# Mutating a minibinder against a MarR family regulator

The target, a MarR family transcriptional regulator from Actinomycetes: MAARNQLVDALHEAIILFSRNTRVRANQMYDGMSFVAYSVLSYVGGRRDATASGLADSYHLEKSTVSRQLSELEAAGLLRRSANTDQPRTKRLELTAEGRRRLLDIRAHQRNGLQERLSSWSDEDVTRFAELFGRFVHDL

The starting binder, 68 residues in three helices: SMTREQMEFLMHLFNAIFPIAMMPTASGEDQFRHFMLLEDFDKAYDAGDDERAEEVLEEIREFLKRLQ

This is the structural model for those sequences.
């Protein structure tokens, strides 16, 4: 029906608008850190025995990209290399206290972002949105 | 096969779904995988490689389905 087509068109436009606005806000989400640098920090923080080669393999990144990102994060005081008693030729990567604090702040911001966006919504509307969005995503 | 307009919309749809449904609990690896898939799409789409761009959209679809 034509009326239903207008409703679907409105949803189409809202999705595009949201997607574009998300891209505009991305630069502020990581406080000046690139997404790749954040991803490196997250990898190291999530593993006890992180290595440069493990990171490159897991993220399918070139070794030169990984080396550059690690050097930048090390120079920024966010991670360090430490002795690897199991593989003496391979340094273990670990976060500094500052690196861990920075990572936790970013993850907290990620968790809180949706709540802040919905902060003016009623509980009823949030509940309805979650139900409808769940149905929509289920049929991908 | 999809038109370029359809591909662009589907990219926007997938870019909207992930931060709403997945990112608050997604692992760093999942966040990175999603980001790299979108970058792969943009690269192929901007280069006019529509066959590859459509392939990447299917990869994103399957990725999002696995995270449900």
């Amino acid at each position: 029906m034509a009326a239903r087509n207008q409703l679907v068109d409105a949803l189409h436009e809202a999705i595009i608008l949201f997607s574009r606005n998300t891209r505009v806000r991305a630069n502020q989400m990581y406080d000046g850190m690139s997404f790749v640098a954040y991803s490196v920090l997250s990898y190291v923080g999530g593993r006890r025995d992180a290595t440069a080669s493990g990171l490159a393999d897991s993220y399918h990144l070139e070794k030169s990209t990984v080396s550059r990102q690690l050097s930048e994060l090390e120079a920024a005081g966010l991670l360090r290399r430490s002795a690897n008693t199991d593989q003496p030729r391979t340094k273990r990567l670990e976060l500094t206290a500052e690196g861990r604090r920075r990572l936790l702040d970013i993850r907290a911001h990620q968790r809180n972002g949706l709540q802040e966006r919905l902060s003016s919504w009623s509980d009823e509307d949030v509940t309805r949105f979650a139900e409808l969005f769940g149905r929509f995503v289920h049929d991908l | 096969s999809m038109t370029r307009e359809q591909m662009e919309f589907l990219m926007h749809l997938f870019n909207a779904i992930f931060p709403i449904a997945m990112m608050p609990t997604a692992s760093g690896e999942d966040q990175f995988r999603h980001f790299m898939l979108l970058e792969d799409f943009d690269k192929a789409y901007d280069a006019g490689d529509d066959e590859r761009a459509e392939e990447v959209l299917e990869e994103i679809r399957e990725f999002l389905k696995r995270l449900q």

The site is largely helical. Binder helix 1 lies along target Ile15, Ile16, Phe18 and Ser19 and reaches target Phe133, Phe136 and Val137. Helix 2 meets target Phe35, Tyr38, Ser39, Tyr59 and Leu61, with salt bridges to target Arg23 and Arg47, while helix 3 rests against target Leu140. Every structure and outcome here comes from computation, not from the bench.

## p.Gly28Phe/p.Gln31Asp

Next to the starting design, this mutant is predicted to bind worse. In binder helix 2, Phe28 settles against target Arg107, which glycine only grazed. But Gln31 packed on target Tyr38 and hydrogen-bonded to target Gln110, and the shorter, charged aspartate holds neither. That loss may outweigh the new packing.

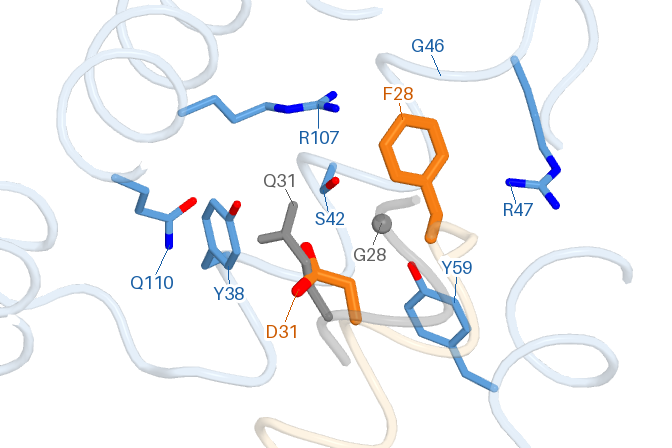
p.Gly28Phe/p.Gln31Asp near target Tyr38, Arg107 and Gln110, with old side chains gray, new ones orange and target residues blue. Throughout, dashed lines are the polar contacts of just the one model drawn; a bond that most other predictions lack is treated as absent in the text.

## p.Ile17Gln/p.Glu29Ile

With these mutations, the modelled interaction is strongly disfavoured, and no reliable pose emerges. Binder Ile17 lay against target Phe133, Val137 and Leu140, a greasy patch ill suited to an amide. Binder Glu29 formed a salt bridge with target Arg47, which isoleucine cannot do. Either change could be responsible.

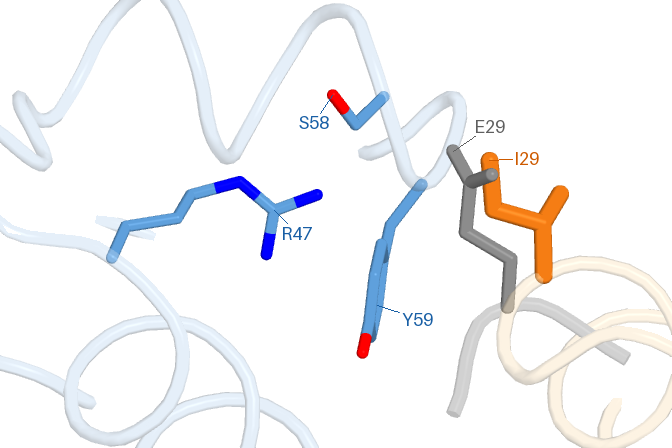
p.Glu29Ile with target Arg47, Ser58 and Tyr59.

## p.Leu10Gln/p.Met22Phe

The way I see it, this pair is a predicted gain for binding. Neither helix 1 position holds a steady target contact before or after, and binder Ile17 and Met23 actually lose their packing on target Leu140 and Met29, respectively. The contacts do not explain the gain. Both mutations carry forward in the new best design so far.

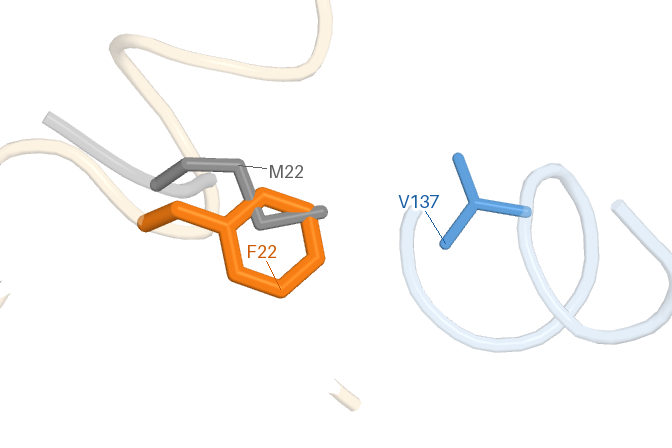
p.Met22Phe with target Val137.

## p.Phe9Tyr/p.Pro19Asp

Relative to the best design so far, this pair makes a roughly equivalent binder in the prediction. In helix 1, Tyr9 keeps the ring packing on target His12, Ile15 and Ile16, and Asp19 sits against target Phe18 and Thr22 as proline did. A salt bridge appears between binder Glu8 and target Arg20, without net benefit. Neither mutation is kept.

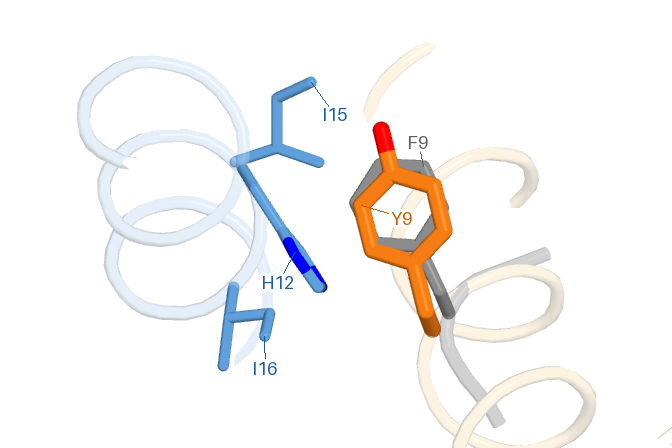
p.Phe9Tyr with target His12, Ile15 and Ile16.

## p.Leu38Ile/p.Lys65Ser

Next to the best design so far, this mutant is expected to bind about equally well. Binder residue 38 only brushes target Arg23 as either isomer. In helix 3, serine gives up most of the packing of Lys65 on target Leu140, so that contact seems dispensable. The design stays unchanged.

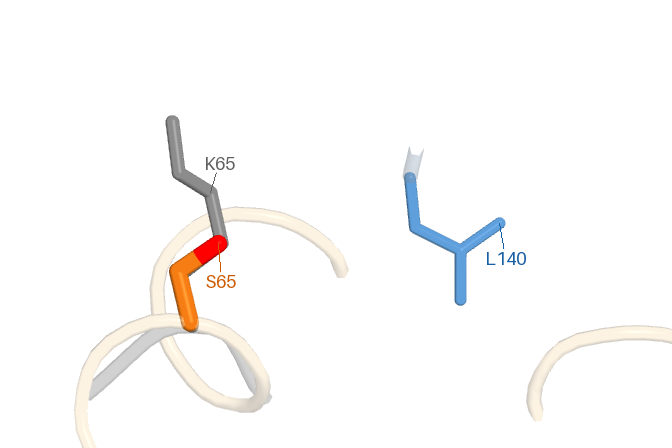
p.Lys65Ser with target Leu140.

## p.Ser27Leu/p.Phe32Glu

Here the computed interaction is heavily disfavoured, and the binder finds no convincing placement. Binder Ser27, in a loop, had no lasting contact, whereas Phe32 in helix 2 nestled against target Ser39, Tyr59 and Leu61. I suspect the cost of burying a carboxylate there, though Leu27 may contribute.

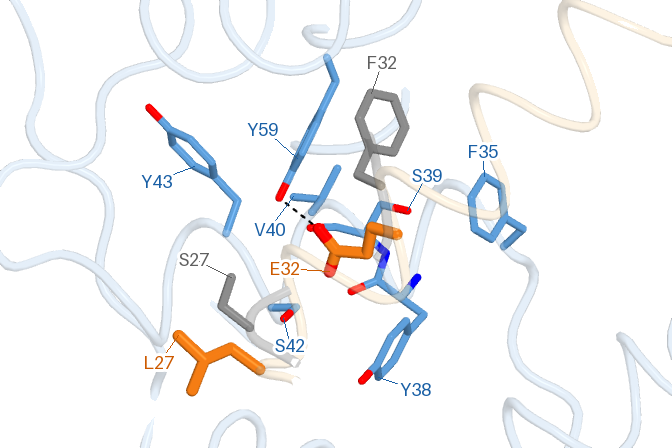
p.Ser27Leu/p.Phe32Glu near target Phe35, Ser39 and Tyr59.

## p.Asn15His/p.Phe32Leu

I read this pair as a predicted loss for binding. In binder helix 1, His15 preserves the asparagine's hydrogen bonds to target Ser19 and adds packing on target Thr22 and Arg23. Binder Leu32 touches target Phe35, Ser39 and Tyr59 but no longer Leu61. A leucine may fill this pocket less well than a flat ring.

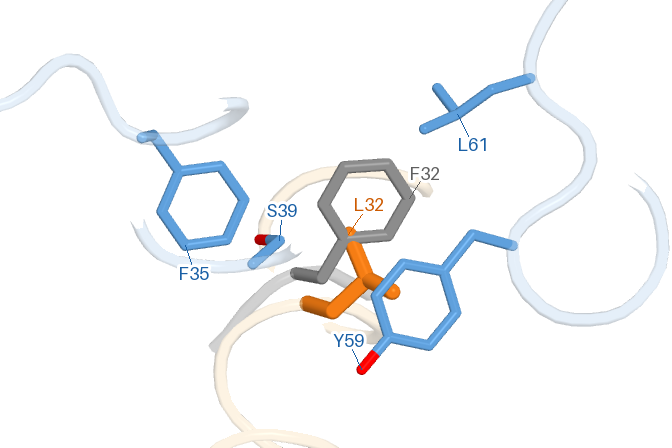
p.Phe32Leu with target Phe35, Ser39, Tyr59 and Leu61.

## p.Pro19Val/p.Val56Ile

Relative to the best design so far, this pair makes a far better binder in the prediction. Binder Val19 packs on target Phe18 and Thr22, as proline did, and Ile56 in helix 3, like the valine before it, has no steady target contact. Elsewhere, binder Glu8 and His12 engage target Arg20, and binder Asn15 gains a hydrogen bond to target Thr22.

Valine restores a backbone NH to helix 1 and offers a nonpolar surface to the target's ring. Asp19 also removed the proline, with no gain, so the side chain may matter, or Ile56 may help from within the binder. Both mutations carry forward in the new best design so far.

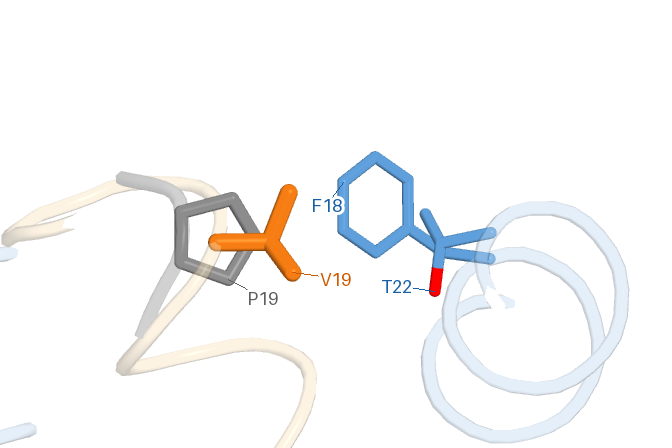
p.Pro19Val with target Phe18 and Thr22.

## p.Phe9Asn/p.Asn15Ser

Next to the best design so far, this mutant is predicted to bind far worse. Binder Asn9 hydrogen-bonds to target His12 but abandons target Ile15 and Ile16. Binder Ser15, apparently too short, loses the hydrogen bonds to target Ser19 and Thr22. Helix 1 thus gives up nonpolar and polar anchoring together.

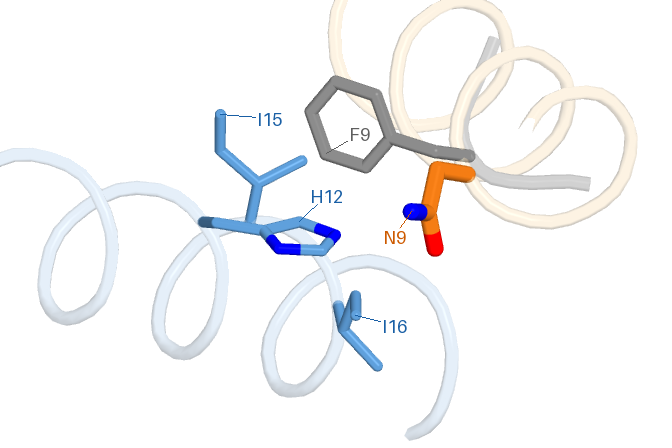
p.Phe9Asn with target His12, Ile15 and Ile16.

## p.Phe9Trp/p.His12Phe

Under these mutations, the modelled interaction is sharply disfavoured. Binder Trp9 gains a hydrogen bond to target His12 but loses target Ile15. Binder Phe12 packs much as histidine did, yet can hydrogen-bond to target Ser19 only through its backbone. The salt bridge from binder Glu8 to target Arg20 also goes. Larger rings may unseat this stretch of helix.

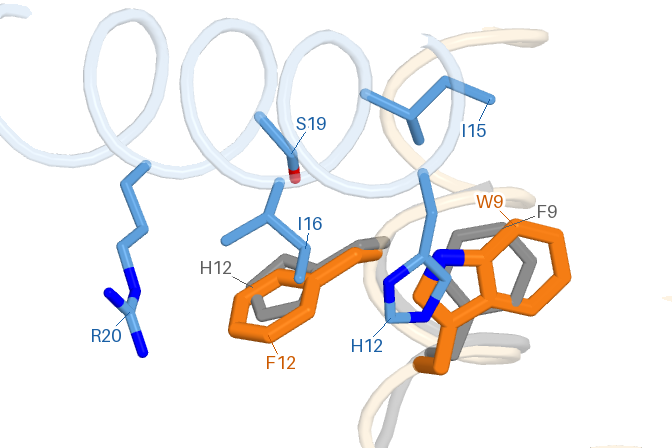
p.Phe9Trp/p.His12Phe with target His12, Ile15, Ile16, Ser19 and Arg20.

## p.Phe32Ile/p.Leu38Ala

To my eye, this is a large predicted loss for binding. Binder Ile32 falls short of target Leu61, and Ala38 scarcely reaches target Arg23, on which leucine packs in the best design so far. Binder Gln31 also leaves target Tyr38. Shrinking both side chains probably loosens helix 2.

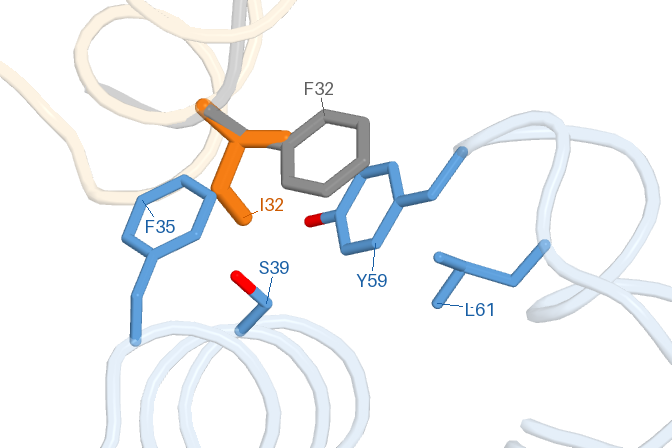
p.Phe32Ile with target Phe35, Ser39, Tyr59 and Leu61.

## p.Ala26Ser/p.Phe32His

Relative to the best design so far, this pair gives about the same predicted binding. Binder loop residue 26 loses only a glancing contact with target Arg107. Binder His32 retains the packing on target Phe35, Ser39, Tyr59 and Leu61, adding hydrogen bonds to target Ser39 and the Tyr59 backbone. The pocket seems to accept a polar residue that is also a flat ring. Neither mutation is kept.

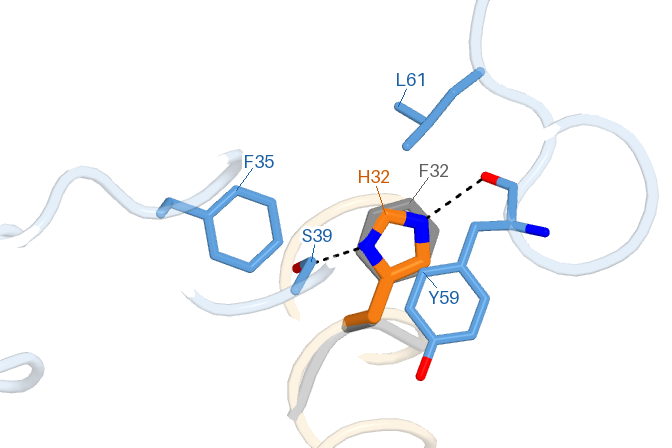
p.Phe32His with target Phe35, Ser39, Tyr59 and Leu61.

## p.Ala16Leu/p.Phe35Leu

Next to the best design so far, this mutant is expected to bind much worse. Binder Leu16 extends beyond target Phe18 to Ile15 and Phe133, but binder Ala21 loses that same Phe133, as though the added bulk props helix 1 away. In helix 2, Leu35 keeps target Phe35 but loses target Met29. Crowding at one site or underfilling at the other could be the cause.

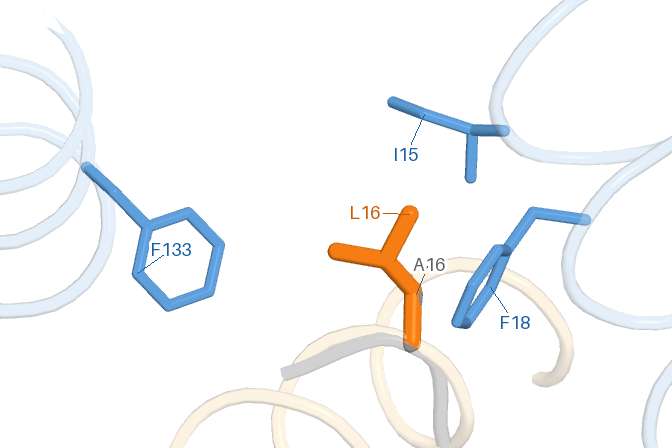
p.Ala16Leu with target Ile15, Phe18 and Phe133.

## p.Leu13Trp/p.Arg61Trp

With these tryptophans, the computed interaction is disfavoured. Binder Trp13 adds target Val137 to the leucine's contacts with Ile15 and Phe136, and Trp61 packs on target Leu140 as arginine did. However, binder Ala21 leaves target Phe133, and binder Lys65 loses its hydrogen bond to the target Leu140 backbone. The bulk may displace neighbouring contacts.

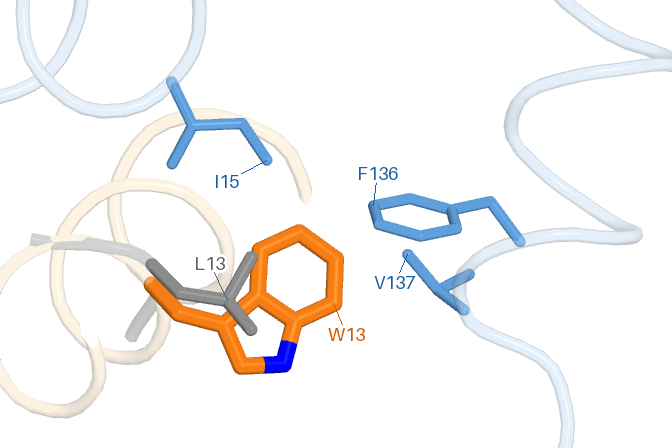
p.Leu13Trp with target Ile15, Phe136 and Val137.

## p.Met11Arg/p.Lys43Glu

As I see it, this pair is a predicted loss for binding. Binder residue 11 trades a marginal contact with target Arg23 for one with Ser19, and residue 43 has no steady contact either way. Binder Leu38 slips off target Arg23. A positive charge near the target's arginines could be unwelcome, but the contacts explain little.

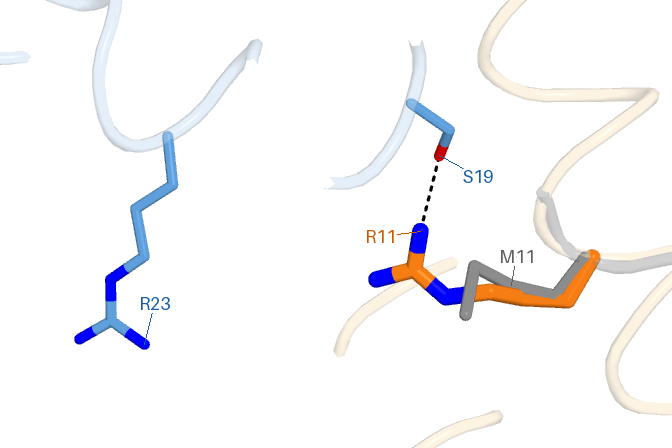
p.Met11Arg with target Ser19 and Arg23.

## p.Phe32Leu/p.Phe35His

Relative to the best design so far, this pair makes a poorer binder in the prediction. Binder Leu32 reaches target Leu61 this time but loses target Phe35, again covering only part of the pocket. Binder His35 loses target Met29, and binder Met23 comes away from target Met29 and Tyr30. The thinner nonpolar packing plausibly accounts for the drop.

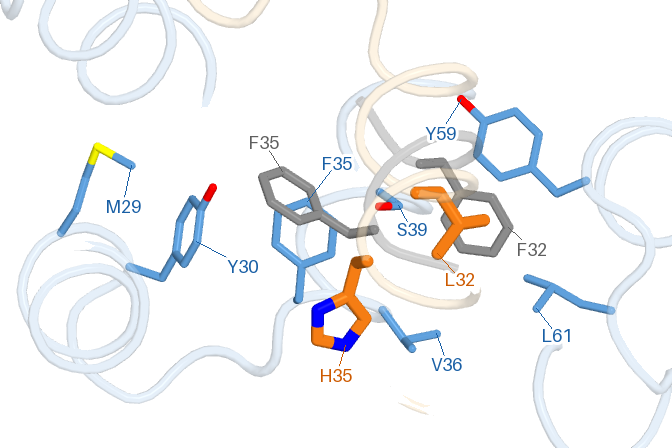
p.Phe32Leu/p.Phe35His with target Met29, Phe35, Tyr59 and Leu61.

## p.Gln31Val/p.Gln68Trp

Next to the best design so far, this mutant is predicted to bind far worse. Binder Val31 still packs on target Tyr38 but cannot make the glutamine's hydrogen bonds to target Tyr30 and Gln110. At the binder's C terminus, Trp68 packs on target Val137 but loses the hydrogen bond to its backbone and the contact with target Leu140. Both sites seem to value an amide.

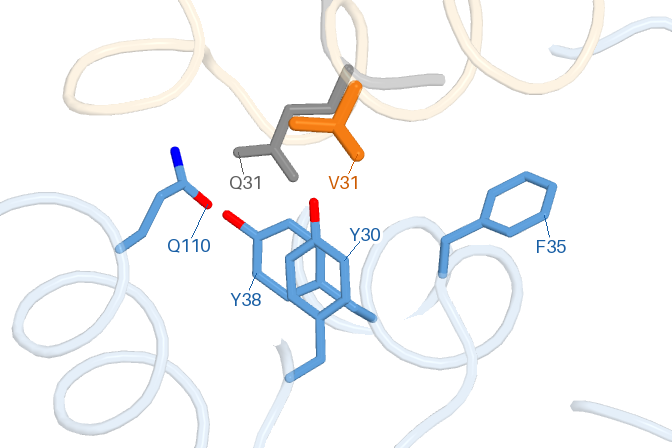
p.Gln31Val with target Tyr30, Tyr38 and Gln110.

## p.Glu8Ile/p.Phe32Ala

Under these mutations, the modelled interaction is strongly disfavoured. Binder Ile8 forfeits the salt bridge to target Arg20, and Ala32 loses target Ser39 and Leu61, presumably leaving the pocket largely empty. New contacts from binder Gly28 to target Ser42 and binder Met36 to target Tyr59 evidently do not compensate.

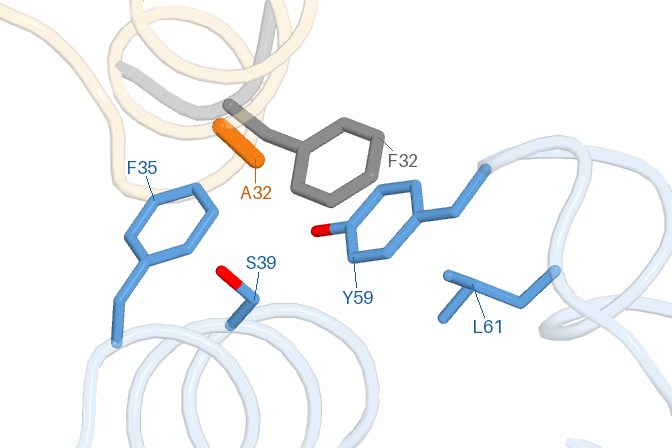
p.Phe32Ala with target Phe35, Ser39, Tyr59 and Leu61.

## The design with p.Leu10Gln/p.Pro19Val/p.Met22Phe/p.Val56Ile

The best design overall is: SMTREQMEFQMHLFNAIFVIAFMPTASGEDQFRHFMLLEDFDKAYDAGDDERAEEILEEIREFLKRLQ

It is predicted to bind far better than the start, with a confidently modelled interface. Of its mutations, only Val19 steadily touches the target.

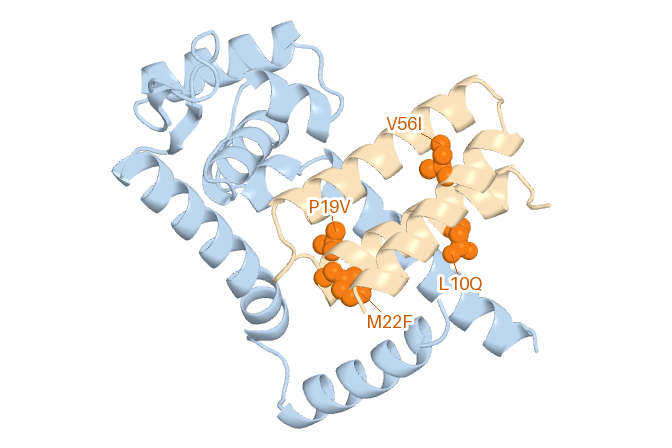
The final complex, target pale blue and binder pale orange, with side chains that differ from the start as orange spheres.

## What this target wants

Because the mutations came in pairs, each preference is an inference. On binder helix 1, the predictions favour phenylalanine or tyrosine at 9 against target Ile15 and Ile16, and hydrogen-bonding side chains, His12 and Asn15, facing target Ser19. They favour modest nonpolar residues, Leu13, Ala16, Ile17 and Val19, along target Phe18 and the helix bearing target Phe133 to Val137.

On helix 2, they favour a flat ring at 32, phenylalanine or histidine, spanning target Phe35, Ser39, Tyr59 and Leu61. Beside it, they favour Gln31 for target Tyr30 and Gln110, and phenylalanine at 35 for target Met29. Binder Glu8, Glu29 and Asp42 pair with target Arg20, Arg47 and Arg23, although Asp42 is untested. Helix 3 and Gln68 cover target Leu140, where binder Lys65 appears replaceable.

The predictions argue against aliphatic or acidic residues at 32, extra bulk at 13 and 16, and removing the binder's hydrogen-bonding amides or the acids facing the target's arginines. A mutant that adds contacts at one position often loses others nearby.